# A nanobody against bacterial 5-formyltetrahydrofolate cyclo-ligase

Target, a bacterial 5-formyltetrahydrofolate cyclo-ligase: MVKNKIRKSLLEQGRFLPKDFFDKYNQKIQETALNEIDLVSSKNNLLYFPYKREVKLNLLINEINSNSNNIYMPRIFSDMKMKFNLLSEDSVLKTNRYGIKEIDSPKYLEPSLFNTMFIPLVGVDKYGYRLGYGEGYFDRALEGIRLLKTKPLIVGMGFDYQVINEEFGMEHDMQYDIVITETRILSYL

Starting nanobody, numbered sequentially along the chain: EVQLQASGGGLVQAGGSLRLSCAASGRTGGLLTMAWFRQAPGKEREFVTAINLLSDRTSYTDSVKGRFTISRDNAKNTVYLEMNSLKPEDTAVYYCATTNEYPRDASYFGNADYYWGQGTQVTVSS

Predicted structure:
Amino acid sequence: MVKNKIRKSLLEQGRFLPKDFFDKYNQKIQETALNEIDLVSSKNNLLYFPYKREVKLNLLINEINSNSNNIYMPRIFSDMKMKFNLLSEDSVLKTNRYGIKEIDSPKYLEPSLFNTMFIPLVGVDKYGYRLGYGEGYFDRALEGIRLLKTKPLIVGMGFDYQVINEEFGMEHDMQYDIVITETRILSYL
Amino acid sequence: EVQLQASGGGLVQAGGSLRLSCAASGRTGGLLTMAWFRQAPGKEREFVTAINLLSDRTSYTDSVKGRFTISRDNAKNTVYLEMNSLKPEDTAVYYCATTNEYPRDASYFGNADYYWGQGTQVTVSS
Repeated sequence: MVKNKIRKSLLEQGRFLPKDFFDKYNQKIQETALNEIDLVSSKNNLLYFPYKREVKLNLLINEINSNSNNIYMPRIFSDMKMKFNLLSEDSVLKTNRYGIKEIDSPKYLEPSLFNTMFIPLVGVDKYGYRLGYGEGYFDRALEGIRLLKTKPLIVGMGFDYQVINEEFGMEHDMQYDIVITETRILSYL
Repeated sequence: EVQLQASGGGLVQAGGSLRLSCAASGRTGGLLTMAWFRQAPGKEREFVTAINLLSDRTSYTDSVKGRFTISRDNAKNTVYLEMNSLKPEDTAVYYCATTNEYPRDASYFGNADYYWGQGTQVTVSS
């Protein structure tokens, strides 16, 4: 119940912000990520197709491509699973039942083999627990990933209003290692 | 809980140098900023310098640029402040502080929630 109340409040706050807020800060957030994350040596990267007012990743895509490194995107399946398939120039875009873009690539990568994962958020709590839209796809796909000896760097891309200085996360929720906003970087490592 | 131990303060003549150190112990995971603040008698505590623990980027308040240098010891959880060309107006209690965030703009370093160390007195005589 607490998470549902917070989710509703944050989604409403996002709806009231003017479009030029998002246009103005979209580039700044990505520039911070480019400056602070070593994408040159990051061979396998999870990105996302932005849904609604999620932070765009076009500058990160350009950088990773210029390094000849790999980009994977989320794809959902009817059994409540999420897998990550390789983005190529020939990839065909589809829209899933939630209105989110996916690709049709046959090549998938297990979560543990990523170097860096950029994961969208509705909110993040005091300890780095992610709040999403409530379907739990990332939580299931990334279960236990932070406990691995060799684990991906899990990066949240968001806005300051989505950073909540209260605890609301549950044990099964995924945690970010860092979150980047228009004003700061936060570490939960 | 993280604990910070600042040391290295003392009395020095104007134009002189001092080296402060700040040792972090306890729960140090997730820290992103190590910073120095100072507080002169009767004044508000002010930001002096910070280092980003992920990227090693540094920030300085204008009054100390070119005179003060923040650095860290890779082998230890210790941050140093080298203070050169000291002036009487640098007289203050110096505090080290740490937090899990790093602001984009130096003007916002005072806004974060810090864990604070004990202060160490720096006195610069004319």

The structures and binding effects described here, however plausible, are computed rather than measured.

## E101I

The predicted interaction between the target and the E101I mutant is essentially unaffected, so the starting design remains the reference. In CDR3, E101 forms a salt bridge with target R184 and lies against both R184 and L186. Isoleucine gives up the charge pair but still touches those residues, and its nonpolar surface may make up the difference.

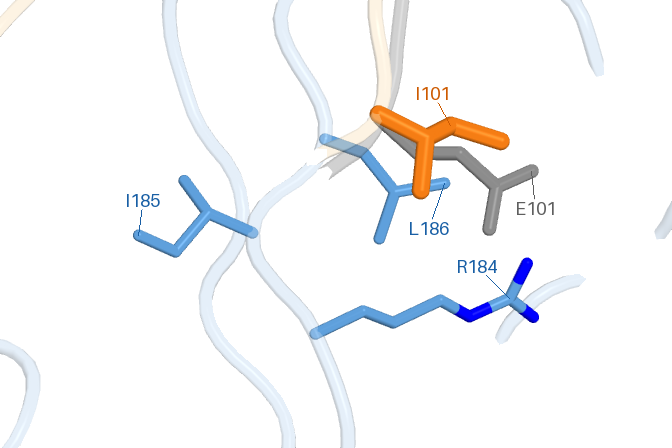
E101I beside target R184, I185 and L186, with the old side chain gray, the new one orange and the target's residues blue. Dashes in these pictures mark polar contacts in a single prediction; the text counts only contacts that most of the models share.

## R104K

R104K brings a predicted loss of affinity and is dropped. R104, in CDR3, hydrogen-bonds to target T32 and the K28 backbone, and pairs its own backbone with T183. With lysine, the complex cannot be modelled reliably. Since the charge is conserved, positive charge alone is evidently not what this position contributes.

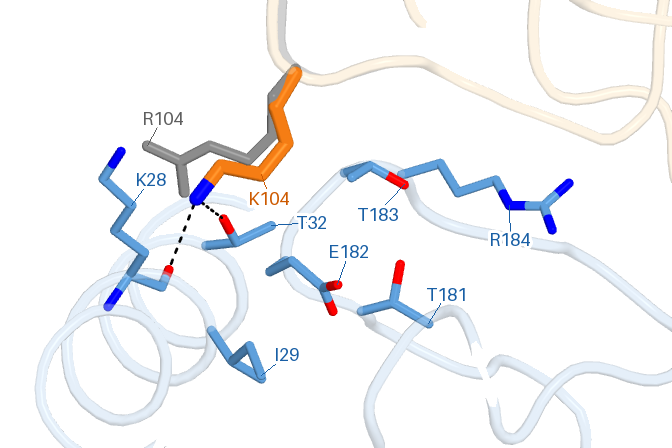
R104K with target K28, T32, T183 and their neighbours.

## Y102W

Set against the reference, Y102W is predicted to bind better, and it becomes the new reference. Y102 in CDR3 makes a backbone-to-backbone hydrogen bond with I185, on a target strand. Tryptophan keeps that bond and adds side-chain packing against I185. Covering this hydrophobic residue probably outweighs the loss, over in CDR2, of the bond from N52 to target E36.

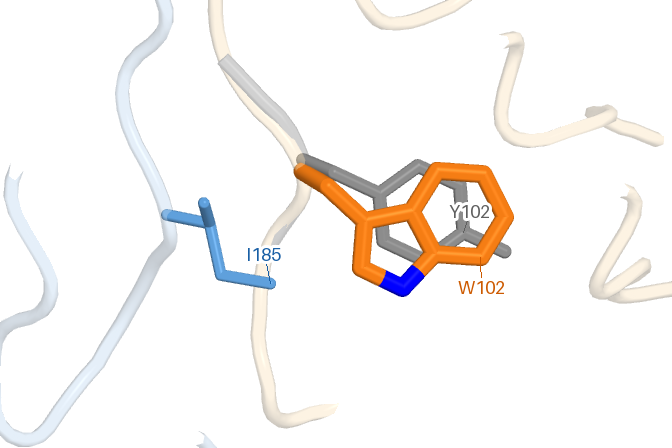
Y102W next to target I185.

## G29S and R57S

With G29S and R57S together, the modelled interaction benefits, and both swaps are carried forward. Position 29 in CDR1 only grazes target L189, before and after. In CDR2, R57 trades its salt bridge with the helical target residue E36 for a serine hydrogen bond. The nanobody's N52 regains its bond to E36 and S55 settles against that glutamate, while E101 loses its packing with target R184. A smaller residue may let CDR2 sit closer, but neither swap can be credited alone.

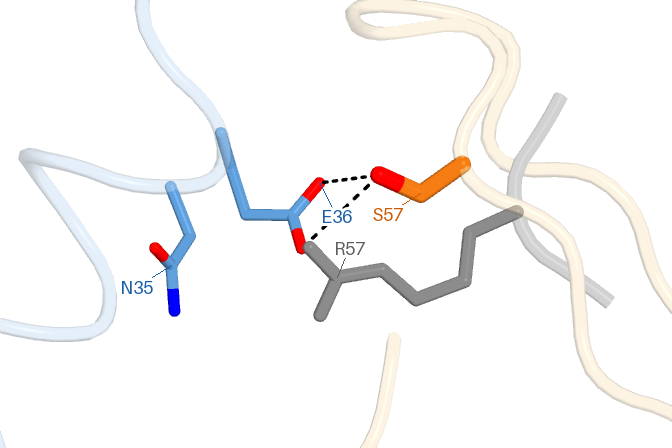
R57S with target N35 and E36.

## L54Y

L54Y gives a large predicted drop in affinity, and the reference stands. L54 in CDR2 merely brushes target E36 and I178, yet the tyrosine mutant has no dependable binding geometry. Such light contacts do not explain the result, though the ring may simply be too bulky.

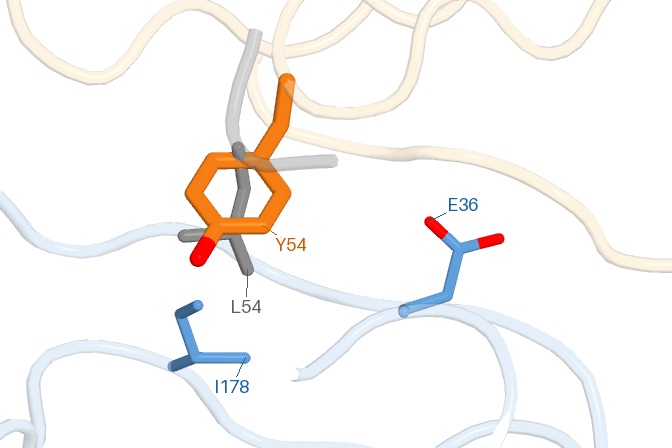
L54Y near target E36 and I178.

## N52S

Compared with the reference, N52S has better predicted binding and takes its place. Both residues hydrogen-bond to target E36 from CDR2, so the difference shows in their neighbours. L54 now reaches target I185, and W102 both touches E36 and hydrogen-bonds to it, although G30 in CDR1 loses its backbone bond to target L189. The shorter serine seems to keep the polar contact while letting the loops close in.

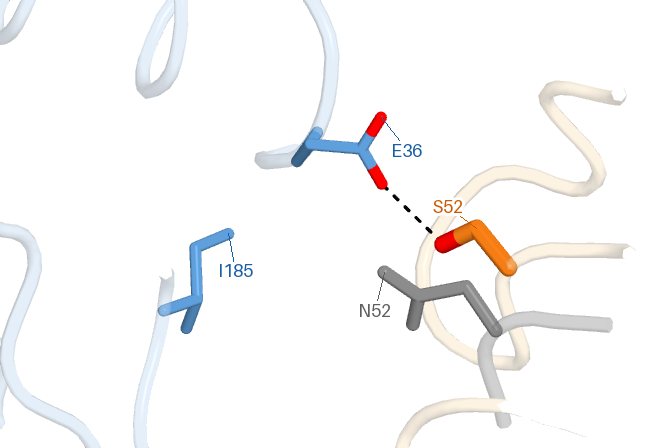
N52S with target E36 and I185.

## W102R

The computed interaction suffers badly with W102R, so tryptophan stays. Arginine preserves the backbone bond and packing with target I185, and replaces the indole's hydrogen bond and packing against E36 with a salt bridge. The charge pair looks attractive, but a flexible, charged chain is probably a poor substitute for a flat ring that fits against both residues.

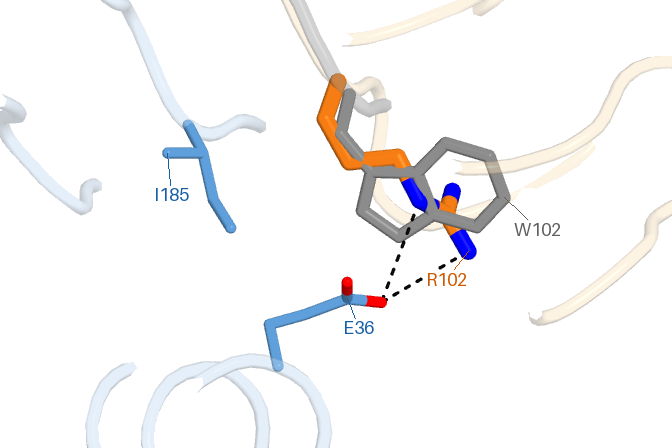
W102R with target E36 and I185.

## E101R

For E101R the prediction is a steep loss of affinity, and the swap is discarded. The reference glutamate pairs with target R184 and rests against L186, whereas the arginine mutant yields no trustworthy arrangement. Neutral isoleucine is tolerated here, so the likely problem is a long, positive side chain facing R184, more than the missing salt bridge.

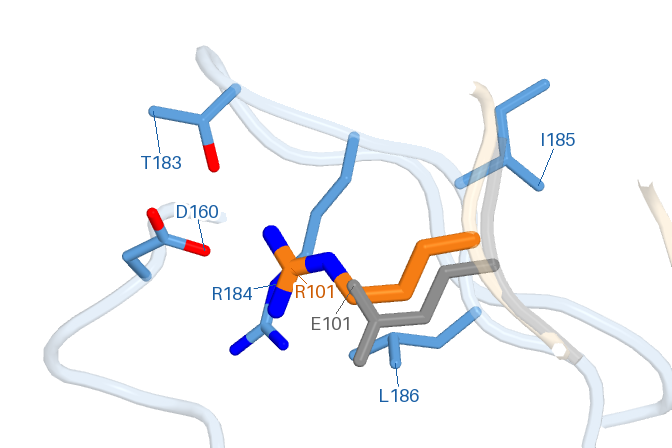
E101R laid onto the earlier design's pose, with target D160 and T183 to L186.

## S55L

Measured by prediction against the reference, S55L binds far worse and is not kept. S55 in CDR2 touches target E36 and hydrogen-bonds to it; leucine can only touch it. The nanobody's S52 and W102 also lose their bonds to E36, and L54 leaves target I185. Contacts regained by G30 and E101 apparently cannot offset this disruption around the carboxylate.

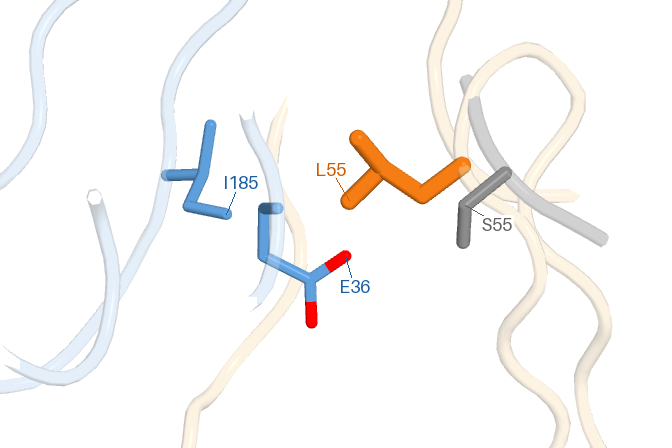
S55L with target E36 and I185, the old binder laid onto the new pose.

## L32Y

The modelled interaction suffers heavily with L32Y, leaving the reference unchanged. The nanobody's L32, in CDR1, lies across target I185, L186 and S187. Tyrosine lets go of L186 and hydrogen-bonds to E36, but W102 loses its hold on E36 and L54 comes off I185. The ring seems to win its bond by displacing better-placed neighbours.

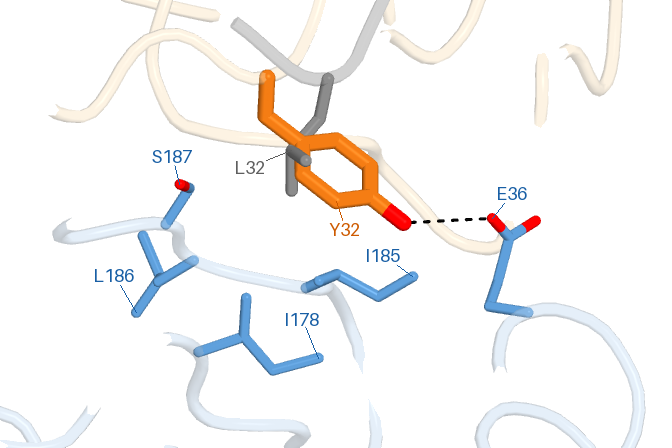
L32Y with target E36, I178 and I185 to S187.

## S52H

S52H leads to a large predicted affinity loss, so serine is retained. Histidine still hydrogen-bonds to target E36, and CDR3 picks up some packing with target S187 and R184. However, S55 loses contact with E36, and L54 with target I185. Asparagine, serine and histidine all make the bond from position 52, and the smallest fares best, which points to limited room.

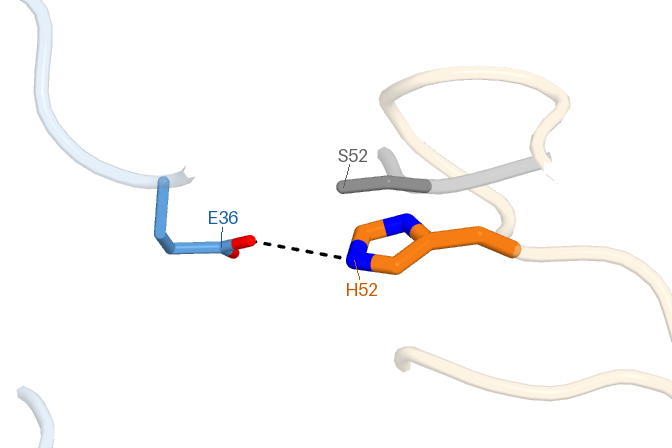
S52H beside target E36.

## G30D and S55E

Relative to the reference, the mutant with G30D and S55E is predicted to bind far worse, and neither swap is kept. G30 normally hydrogen-bonds through its backbone to target S187, while S55 bonds to E36. No reliable complex emerges for the double mutant. A carboxylate at 55 could repel E36, and a side chain at 30 could disturb CDR1, but their effects cannot be separated.

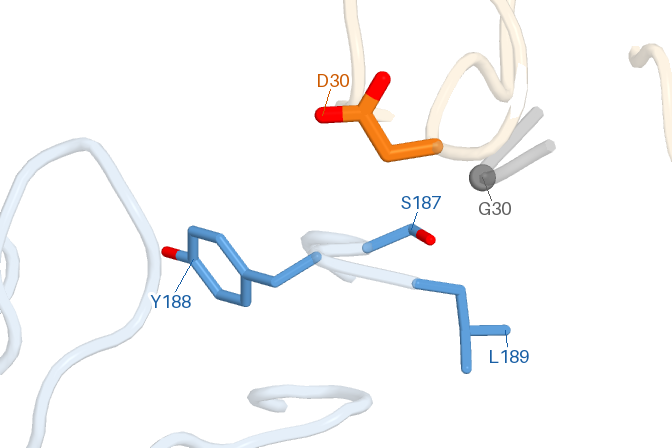
G30D near target S187, Y188 and L189.

## P103Y

The predicted interaction benefits greatly from P103Y, which becomes the reference. P103 in CDR3 makes only glancing contact with target T183 and R184. Tyrosine lies against R184, and the nanobody's Y108 takes over from R104 in packing against T183. An aromatic face suits arginine's long chain and flat, charged tip, which plausibly explains the gain, although removing proline may also relax the loop.

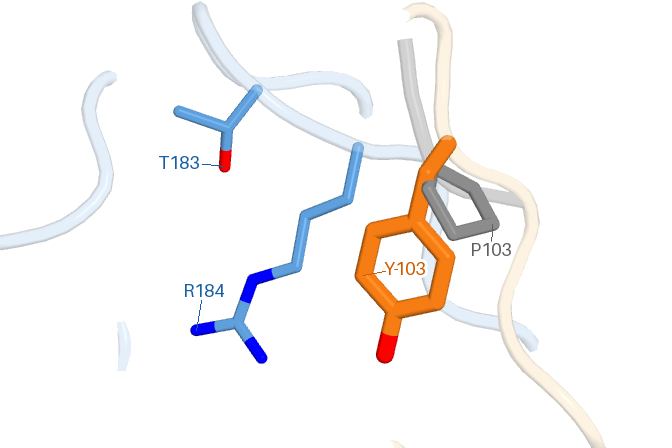
P103Y with target T183 and R184.

## S55N

S55N produces a sharp predicted fall in affinity and is set aside. Asparagine keeps a hydrogen bond to target E36 and adds one to the N35 backbone. Yet it no longer nestles against E36, the nanobody's S52 and S57 lose their bonds to that glutamate, and L54 leaves target I185. Even a modestly larger polar residue appears to unsettle CDR2.

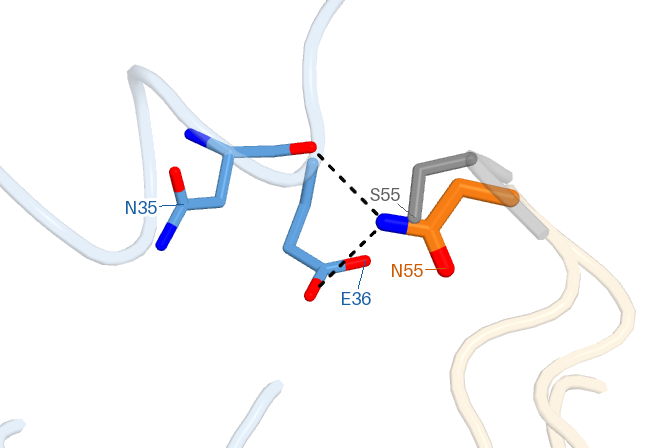
S55N with target N35 and E36.

## R104P

Against the reference, R104P is predicted to bind better, and it is carried forward. By this stage R104 hydrogen-bonds to the target's K28 backbone and forms a salt bridge with E31. Proline gives up both and sits against target T32 and T183. Given the earlier result with lysine, fit seems to matter more here than charge, and the compact ring may also stiffen CDR3.

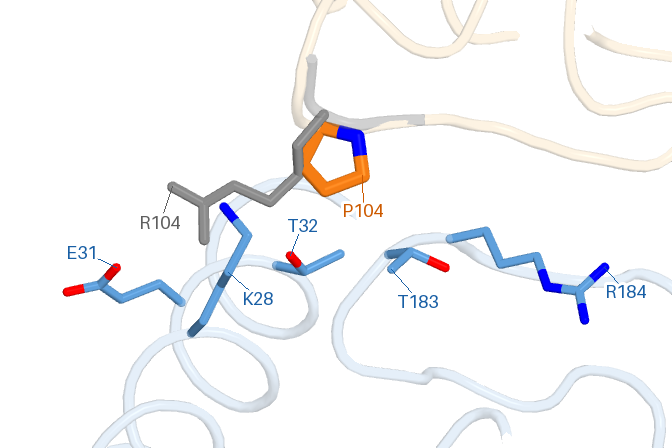
R104P with target K28, E31, T32, T183 and R184.

## S55Y

The computed interaction suffers severely with S55Y, and the reference holds. Tyrosine abandons the serine's contacts with target E36 and lies against I37 and D38 instead. G30 recovers its backbone bond to target L189, but S52 loses E36, L54 loses I185 and P104 loses T183. The ring probably finds room only by shifting the nanobody.

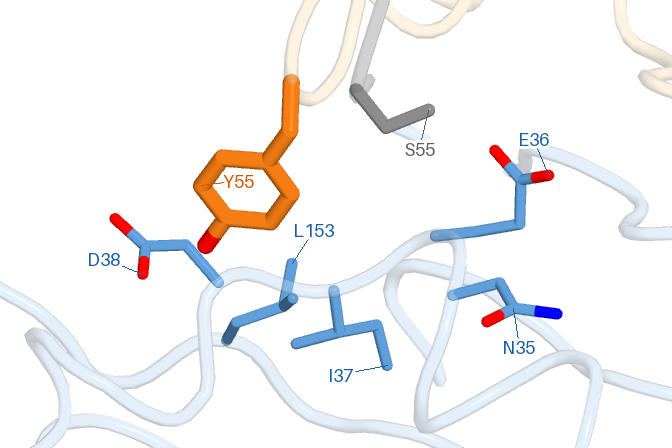
S55Y with target N35 to D38 and L153.

## L54W and S55H

Together, L54W and S55H give a large predicted affinity loss, and both are dropped. Where L54 rests against target E36 and I185, tryptophan contacts L153 and I178. H55 still touches E36 but hydrogen-bonds to its backbone, and the nanobody's S52, S57 and W102 all lose their bonds to that residue. Added bulk may be prying CDR2 away, though either swap could be responsible.

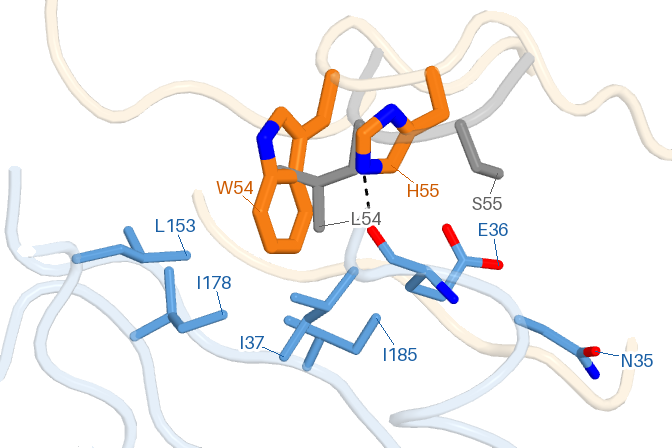
L54W and S55H with target N35 to I37, L153, I178 and I185.

## L54N and S55H

Set against the reference, the mutant with L54N and S55H is predicted to bind far worse, so neither swap is adopted. N54 makes no lasting target contact. H55 touches and hydrogen-bonds to target E36, and E101 regains packing with R184, but S52, S57 and W102 again lose their bonds to E36. That recurring pattern casts suspicion on the shared histidine, although it is never tested alone.

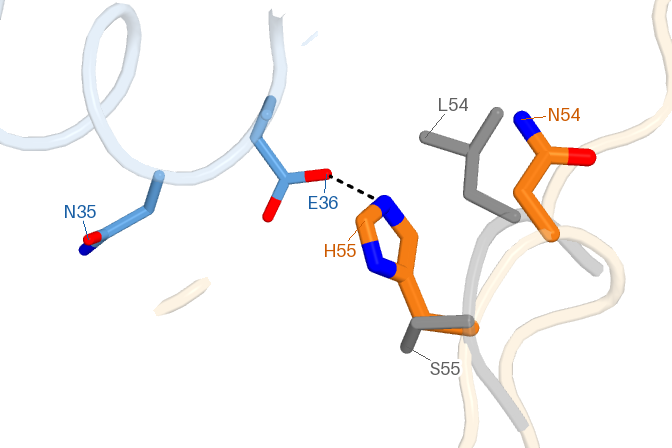
L54N and S55H with target N35 and E36, the old binder laid onto the new pose.

## The resulting nanobody

The best design carries G29S, N52S, R57S, Y102W, P103Y and R104P. It is predicted to bind far better than the start, with a confidently modelled interface.

Its sequence: EVQLQASGGGLVQAGGSLRLSCAASGRTSGLLTMAWFRQAPGKEREFVTAISLLSDSTSYTDSVKGRFTISRDNAKNTVYLEMNSLKPEDTAVYYCATTNEWYPDASYFGNADYYWGQGTQVTVSS

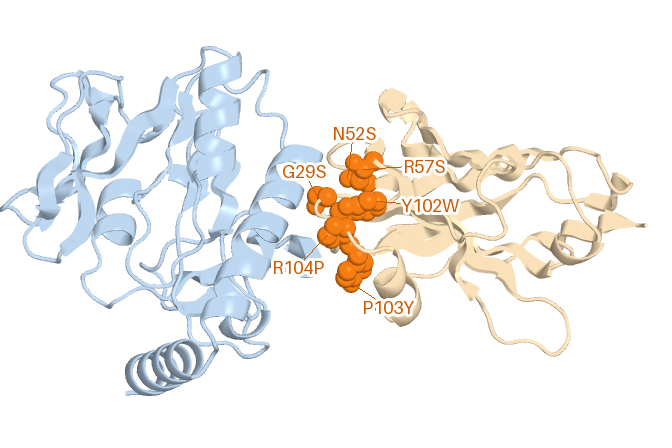
The final complex, with the target pale blue, the nanobody pale orange and the side chains that differ from the start as orange spheres.

## What this target wants from a binder

The predictions favor a binder that grips both the target strand from R184 to S187 and the helical residue E36. Along the strand, the nanobody's G30, N100 and W102 supply backbone hydrogen bonds, while L32, L54 and W102 cover target I185. Tryptophan at 102 is the best of the residues tried there, bridging I185 and E36. Target R184 is suited by an aromatic ring at 103 and accepts glutamate or isoleucine at 101. Beside it, compact proline at 104 fits against target T32 and T183, with Y108 also meeting T183.

Around E36, the predictions favor small hydroxyl side chains at nanobody positions 52, 55 and 57. Position 55 looks especially strict, as every mutant that replaces its serine fares far worse. They disfavor larger residues at 52 and 55, tyrosine in place of leucine at 32 or 54, arginine at 101 or 102, and lysine at 104. Above all, a new hydrogen bond or salt bridge to E36 is not expected to help if it costs the close fit of the residues already gathered there.